# Antibody Fv designs against a bacterial host attachment protein

Target sequence: MIWVVNSNSIVCRIHEFYKKGAKLTLVKELQHPENKLKSGDLTADRPGHYQSSHAARGSYSQPSDPKEIKIDNFYREIAKDLDQERCKQSYDELIIIAPPHLNGLLFQHLDKHVKDLVINNIKKDLVHLPDHELIQFLATHAQFHTEI

Starting heavy (HC) and light (LC) chains, each numbered sequentially: VH: QVQLVQSGAEVKKPGSSVKVSCKASGGTFNLGMISWVRQAPGQGLEWMGWIIPLFDTPNYAQKFQGRVIITADESSNTAYMELNSLKSEDTAVYYCAKTGWSEDEEDNSVTAVGLDIWGQGTMVTVSS VL: DIVLTQTPLSLPVSLGDQASISCRSSQSLLLSDGNTYLHWYLQKPGQSPKLLIYKASNRFSGVPDRFSGSGSGTDFTLKISRVEAEDLGVYFCSQEVDLETRTFGAGTKLELK

Predicted starting complex, target first:
């Protein structure tokens, strides 16, 4: 069974993918909508306004960006779920779809045995594609090994 | 640039069959989804079916079910459409086409843009 | 099947005119991703169709600014701000809300008066 893990910072959808018939079946969805950022809270219309790189406050330890902590926790949760489902033998092969930096976060948290089952690693944001476009994308850009 | 090059025009008798080829060139990795569309003289466009060659998964419009066979050969980047039991109303130009993609490099999002690449068309004339 | 009804079927113009072509769908083409799955194609005489507008309002690469698409749900419009000779031909709307079938409108012929 091939699982397609399609995620960004706010949602992870896991589908079973059936090559015969070119079908996707949603089996799980994990959501963290609080990570949805609006670049334009429309208050950002001031030219040249940006955070200074010298915002350090001496030597005391600042917490990491709370948004980045929540995203990292989300991806830790995804990685934990994939390992639990591997142990249950829910899938034999994985296709991972996540934007580049989130892809890196996921792989930092993945168990080695889960990583060994990844057959495609697609560094794109595809969560907004309907299933029929996701299938077409996989058909165009993914490699599938059938046997040795 | 990907290009779709189709086989040449054909003249057929009623009751016979025709097989039109569609070869992709220009460095495509996979064919993706290849769609087949026809246009009778002076008429609009009519969708016939599609194939995803990598998954060997054809789909046919209901009107053509049982008469059309859509196949592909990944090793030659070529799709085929065969139409059987030809009638005079099957006289048309037959097109293949493929889905295009647009990517936003800032957020790495991707979207389909419809049929961005079309073959040149293959005229099939069915006359007695 | 989703029926696409184009009006008018024939649109005579003079060069430099504005042109407006309508496409109406028998059901909504809006999917849960927030996109509307309607595309516009131009077929010049003796040529294959060419993509102009995708997902209701997005100009395809290389399409001049004088073309614009608009609409929502079931009612769609293609506008040409100043018709040029190269714009003459047949315009088709098309929908693709799923893999099973695509539907085309009957076409609108843009021709000189």
């Amino acid at each position: 069974m091939i699982w397609v893990v399609n995620s960004n910072s706010i949602v992870c959808r896991i589908h079973e993918f059936y090559k015969k018939g070119a079908k996707l079946t949603l089996v799980k969805e994990l959501q963290h909508p609080e990570n949805k950022l609006k670049s334009g809270d429309l208050t950002a219309d001031r030219p040249g306004h940006y955070q200074s790189s010298h915002a350090a406050r001496g030597s005391y330890s600042q917490p990491s960006d709370p948004k980045e902590i929540k995203i990292d926790n989300f991806y830790r949760e995804i990685a934990k779920d994939l390992d639990q489902e591997r142990c249950k033998q829910s899938y034999d092969e994985l296709i991972i779809i996540a934007p580049p930096h989130l892809n890196g976060l996921l792989f930092q948290h993945l168990d080695k045995h889960v990583k060994d089952l990844v057959i495609n690693n697609i560094k794109k944001d595809l969560v907004h594609l309907p299933d029929h476009e996701l299938i077409q994308f996989l058909a165009t850009h993914a490699q599938f090994h059938t046997e040795i | 640039q990907v290009q779709l090059v189709q086989s040449g025009a054909e003249v057929k008798k009623p009751g016979s069959s025709v097989k039109v080829s569609c070869k992709a060139s220009g460095g495509t990795f996979n064919l993706g989804m290849i769609s087949w569309v026809r246009q009778a003289p002076g008429q609009g466009l009519e969708w016939m079916g599609w194939i995803i060659p990598l998954f060997d998964t054809p789909n046919y419009a209901q009107k053509f079910q049982g008469r059309v066979i859509i196949t592909a050969d990944e090793s030659s980047n070529t799709a085929y459409m065969e139409l059987n039991s030809l009638k005079s109303e099957d006289t048309a130009v037959y097109y293949c086409a493929k889905t295009g993609w647009s990517e936003d490099e800032e957020d790495n999002s991707v979207t389909a843009v419809g049929l961005d690449i079309w073959g040149q068309g293959t005229m099939v004339t069915v006359s007695s | 099947d989703i029926v696409l009804t184009q009006t008018p079927l024939s649109l005579p113009v003079s060069l430099g005119d504005q042109a407006s072509i309508s496409c109406r769908s028998s059901q909504s083409l809006l999917l849960s991703d927030g996109n509307t799955y309607l595309h516009w194609y131009l077929q010049k005489p003796g040529q294959s169709p060419k993509l102009l507008i995708y997902k209701a309002s997005n100009r395809f690469s290389g399409v001049p600014d004088r073309f614009s698409g608009s609409g929502s749900g079931t009612d769609f419009t293609l506008k040409i701000s100043r018709v040029e000779a190269e714009d003459l031909g047949v315009y088709f709307c098309s929908q693709e809300v799923d893999l099973e079938t695509r539907t085309f409108g009957a076409g609108t012929k843009l021709e000189l008066k």

Every structure, gain, loss and neutral result described here was computed rather than measured.

## LC tyrosine 37 to aspartate and aspartate 98 to threonine

This candidate came out ahead in the prediction and became the parent. LC Asp37 gave up packing on target Pro130 and Glu133 and brought a like charge near the latter, while LC Thr98 stayed peripheral. LC Asp33 gained contact with target Pro130, and the LC Val97 backbone hydrogen-bonded to target His132, which may have compensated.

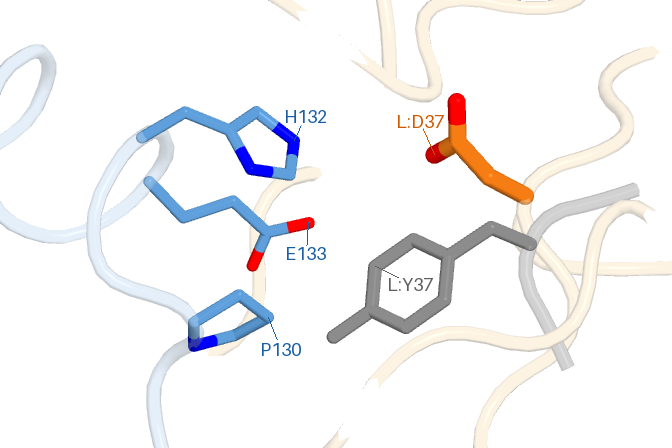
LC tyrosine 37 (gray) to aspartate (orange), with target Pro130, His132 and Glu133 (blue). These views use one predicted model apiece and draw its polar contacts as dashes; the text goes by what most predictions agree on, which may be fewer bonds.

## HC leucine 54 to isoleucine; LC aspartate 37 to tyrosine

The pair scored below the parent and was dropped. HC Ile54 packed against target Ala139 and Phe144 as leucine had. LC Tyr37 hydrogen-bonded to target Glu133, while LC Asp33 lost its packing on target Pro130. These mixed effects left the decline unexplained.

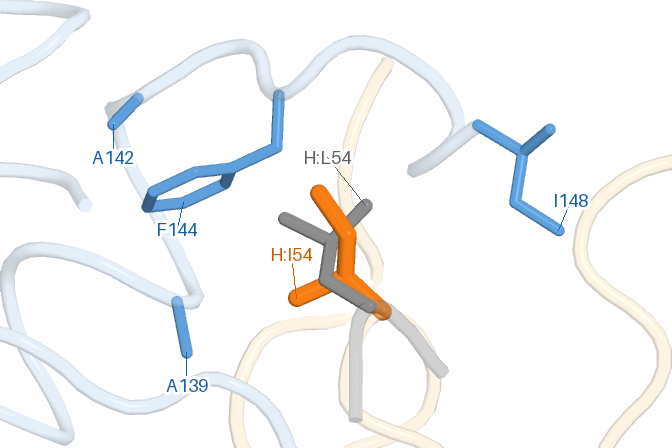
HC leucine 54 to isoleucine, with target Ala139 and Phe144.

## HC asparagine 30 to lysine, glycine 32 to lysine and aspartate 56 to leucine; LC leucine 99 to phenylalanine

These changes were predicted to be severely damaging and were discarded. HC Lys30 lost asparagine's hydrogen bonds to the target backbone at Ala139, Thr140 and Ala142. New packing, by HC Lys32 on target Thr140 and LC Phe99 on target Ile135, apparently could not compensate.

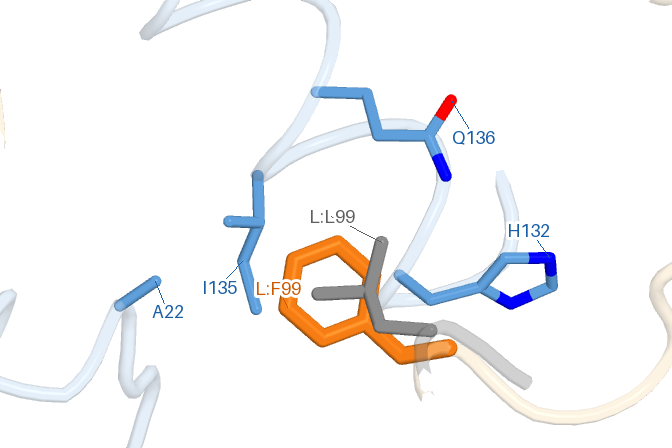
LC leucine 99 to phenylalanine, with target His132, Ile135 and Gln136.

## HC glycine 32 to serine and leucine 54 to arginine; LC aspartate 33 to glycine and aspartate 37 to tyrosine

The candidate came out behind, and the parent stayed. HC Ser32 hydrogen-bonded to target Thr140, and HC Arg54 to the target backbone at Ala139 and Ala142. However, HC Asn30 lost its bonds to target Ala139 and Thr140, so the new bonds may have come at the expense of existing ones.

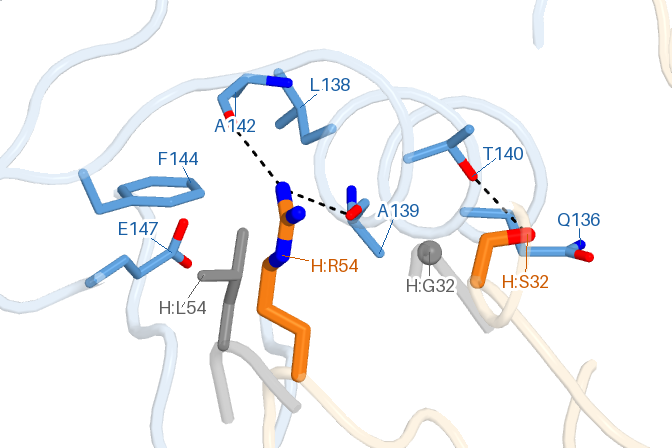
HC leucine 54 to arginine and glycine 32 to serine, with target Ala139, Thr140 and Ala142.

## HC asparagine 108 to glycine; LC asparagine 35 to aspartate, aspartate 37 to tyrosine and threonine 98 to aspartate

This set scored far below the parent and was rejected. It could not be placed reliably on the target. HC Asn108 had rested on target Pro100 and Lys124 and paired backbones with Asp125, an arrangement that flexible glycine may have loosened.

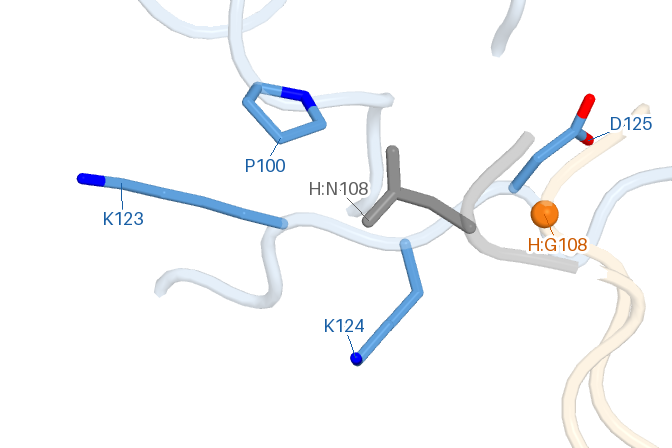
HC asparagine 108 to glycine, overlaid on the parent's pose, with target Pro100, Lys124 and Asp125.

## HC leucine 54 to isoleucine, proline 58 to alanine and aspartate 107 to arginine; LC aspartate 37 to tyrosine

Predicted to be advantageous, this combination became the parent. LC Tyr37 packed on target Pro130, His132 and Glu133, while HC Thr57 and Ser109 gained bonds to the target backbone at Lys19 and Asp125, respectively. HC Ile54 and LC Tyr37 had fallen behind as a pair, which pointed to the other two changes. Removing proline may have relaxed its loop, and arginine may have suited nearby target Asp125 better than another acid.

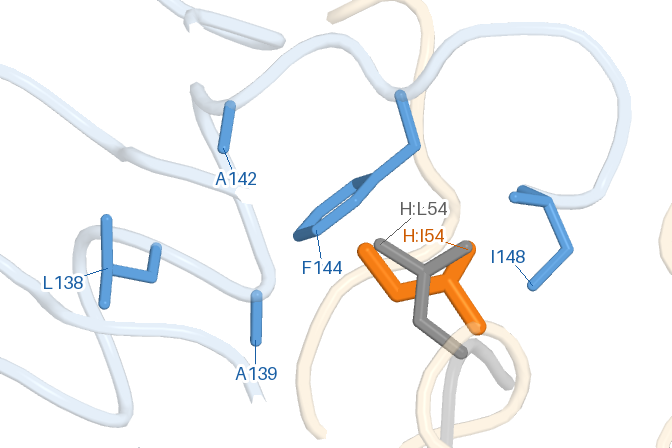
HC leucine 54 to isoleucine, with target Leu138, Ala139 and Phe144.

## HC glutamate 105 to proline; LC threonine 36 to serine, phenylalanine 60 to alanine and glutamate 96 to aspartate

The candidate scored above the parent and replaced it. LC Asp96 kept its backbone hydrogen bond to target His132, and the other positions had no lasting target contact before or after. The contacts did not explain the gain.

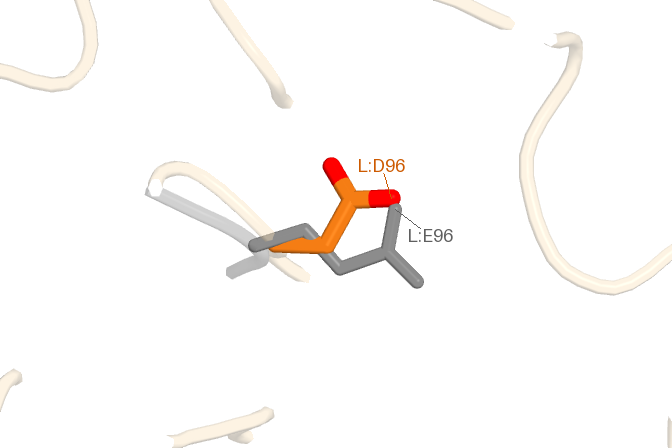
LC glutamate 96 to aspartate, with no target residue near enough to draw.

## HC glycine 32 to tyrosine, tryptophan 101 to isoleucine and threonine 111 to serine; LC aspartate 96 to asparagine

The prediction put this candidate far behind, and it was dropped. No dependable binding geometry emerged. HC Trp101 had covered target Glu133, Gln136 and Phe137, probably too broad a surface for isoleucine, while HC Tyr32 may have crowded target Ala139 and Thr140.

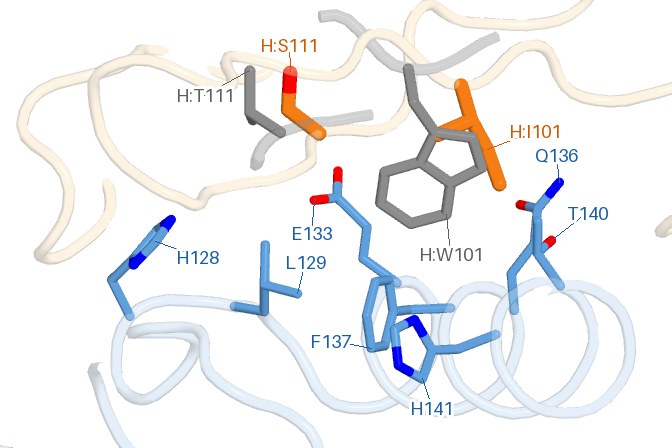
HC tryptophan 101 to isoleucine and threonine 111 to serine, with target His128, Glu133 and Phe137.

## HC threonine 28 to serine, isoleucine 54 to leucine, alanine 58 to threonine and threonine 99 to proline

These changes were predicted to be tolerated, without gain, and were not kept. HC Ser28 lost contact with target Thr140, while HC Leu54 added packing on target Ala142. HC Pro99 lost the hydrogen bond to target Gln136, but LC Arg102 supplied one, perhaps evening the balance.

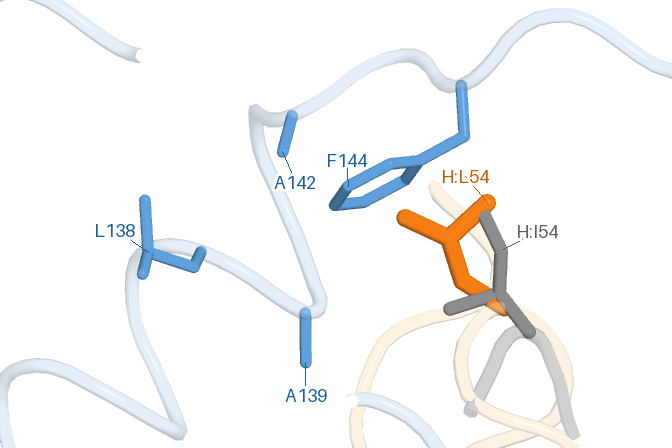
HC isoleucine 54 to leucine, with target Ala139, Ala142 and Phe144.

## HC proline 105 to glutamate and glycine 114 to alanine

The pair scored about level with the parent, which was retained. Neither position engaged the target steadily in either form, consistent with a neutral result.

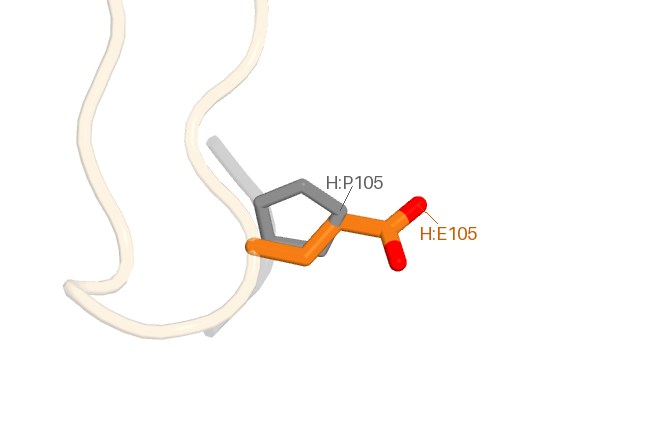
HC proline 105 to glutamate, with no target residue in drawing range.

## HC threonine 57 to glutamine and serine 109 to threonine; LC aspartate 33 to leucine and lysine 55 to tyrosine

This candidate fell behind in the prediction and was set aside. LC Tyr55 replaced a salt bridge to target Glu133 with a hydrogen bond, and HC Gln57 lost contact with target Lys19 and Ala22. Those losses may have outweighed HC Thr109's added packing on target His128. LC Leu33 only grazed the target.

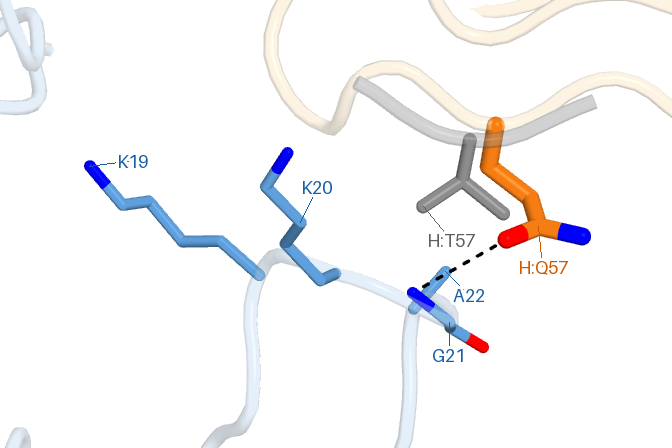
HC threonine 57 to glutamine, with target Lys19, Gly21 and Ala22.

## HC phenylalanine 55 to isoleucine, arginine 107 to lysine and threonine 111 to serine; LC leucine 99 to phenylalanine

The set was predicted to be damaging and was not adopted. HC Phe55 had bridged target Phe17 and Lys19 to Leu138, Ala139 and Phe144. The smaller isoleucine lost that second group, a plausible cost. LC Phe99 also traded target Gln136 for Ala22.

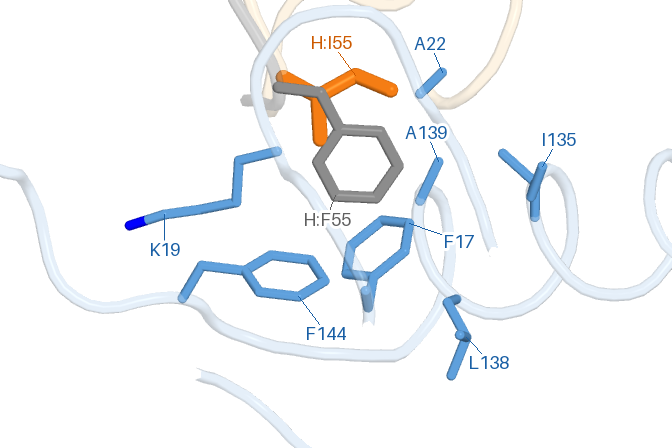
HC phenylalanine 55 to isoleucine, with target Phe17, Leu138 and Phe144.

## HC phenylalanine 29 to serine and asparagine 108 to glycine; LC serine 36 to threonine and aspartate 96 to glutamate

Scoring below the parent, this candidate was discarded. HC Gly108 lost contact with target Pro100 and Asp125, and neighbouring HC Ser109 also released Asp125, again suggesting a loosened loop. LC Glu96 added a bond to target Gln136, apparently too little to compensate.

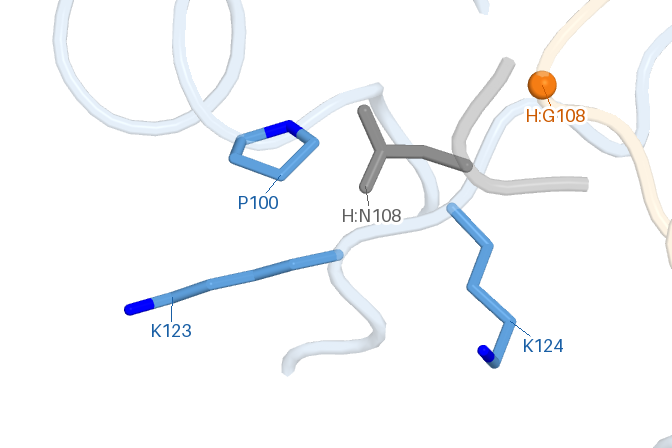
HC asparagine 108 to glycine, with target Pro100, Lys123 and Lys124.

## HC phenylalanine 29 to serine, isoleucine 54 to asparagine and valine 110 to isoleucine

These changes came out ahead and were carried forward. HC Asn54 still packed on target Phe144 and took over HC Asn30's bonds to the target backbone at Ala139 and Ala142. HC Ile110 kept contact with target His128 and Phe137, while HC Ser29 sat clear. A compact amide plausibly suited the exposed backbone, though its effect was not isolated.

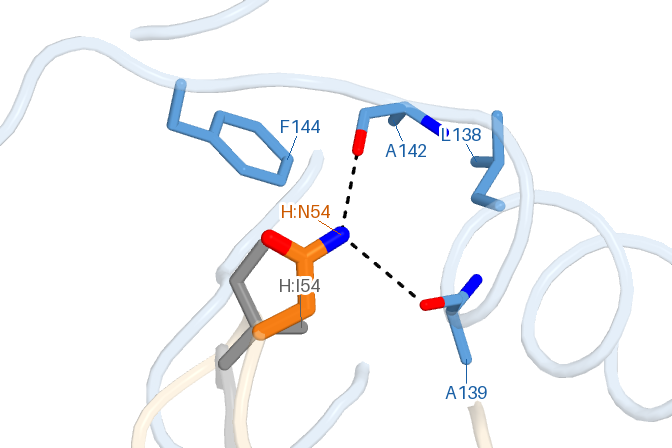
HC isoleucine 54 to asparagine, with target Ala139, Ala142 and Phe144.

## HC glycine 32 to aspartate and threonine 111 to isoleucine; LC leucine 99 to phenylalanine

The candidate scored far below its parent and was rejected. HC Asp32 engaged target Thr140 while HC Thr28 and Asn30 lost it, suggesting that the added side chain displaced them. LC Phe99 again gave up target Gln136, and HC Ile111 made only marginal contact.

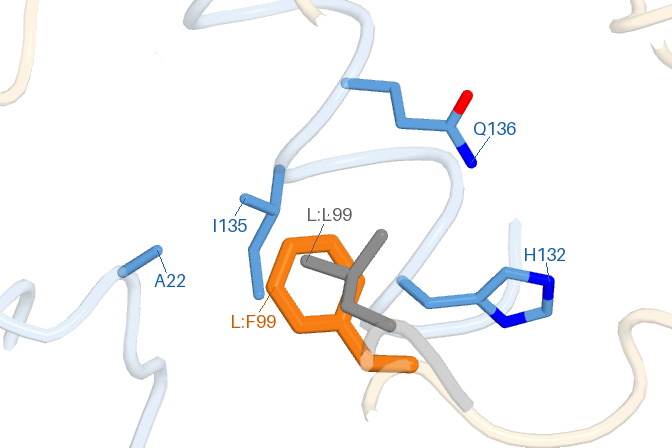
LC leucine 99 to phenylalanine, with target Ala22, His132 and Gln136.

## HC asparagine 30 to leucine and tryptophan 101 to arginine

This pair was predicted to be damaging, so the parent stood. HC Leu30, lacking an amide, lost the bond to target Thr140. HC Arg101 hydrogen-bonded to target His141 but gave up tryptophan's broad packing. New polar contacts elsewhere seemingly did not repay these losses.

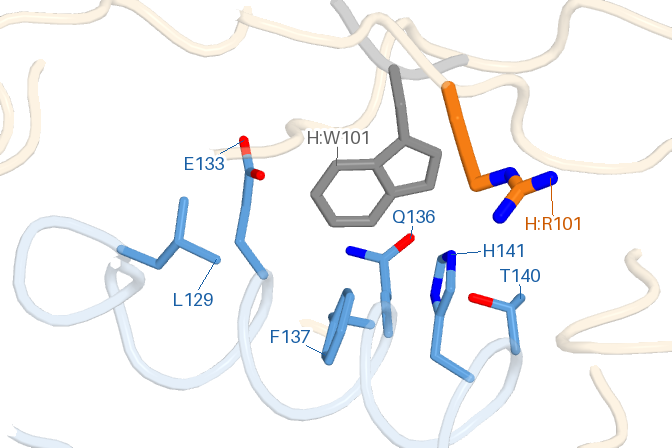
HC tryptophan 101 to arginine, with target Glu133, Phe137 and His141.

## The accumulated changes

The best design carried HC Ser29, Asn54, Ala58, Pro105, Arg107 and Ile110 with LC Ser36, Ala60, Asp96 and Thr98, and came out far ahead of the start in the prediction.

Final sequence: VH: QVQLVQSGAEVKKPGSSVKVSCKASGGTSNLGMISWVRQAPGQGLEWMGWIIPNFDTANYAQKFQGRVIITADESSNTAYMELNSLKSEDTAVYYCAKTGWSEDPERNSITAVGLDIWGQGTMVTVSS VL: DIVLTQTPLSLPVSLGDQASISCRSSQSLLLSDGNSYLHWYLQKPGQSPKLLIYKASNRASGVPDRFSGSGSGTDFTLKISRVEAEDLGVYFCSQDVTLETRTFGAGTKLELK

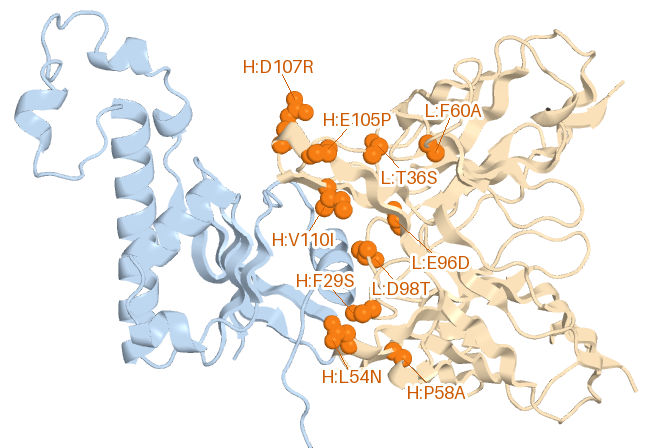
The final complex, with the target pale blue, the binder pale orange and changed side chains as orange spheres.

No change was tried alone, so individual preferences remained inferences. The predictions favored two aromatic anchors: HC Phe55 between target Phe17 and Phe144, and HC Trp101 on the target helix at Glu133 to Phe137. Around them, they favored short polar residues bonding to the target backbone: HC Asn30, Asn54, Thr57, Asn108 and Ser109. They also favored a positive LC Lys55 opposite target Glu133 and an aliphatic LC Leu99 against target His132, Ile135 and Gln136.

The predictions argued against replacing either anchor, adding a side chain at HC Gly32, or using glycine at HC 108 or phenylalanine at LC 99. Every candidate that broke the bond from HC Asn30 to target Thr140 also fell behind, even when it gained contacts elsewhere.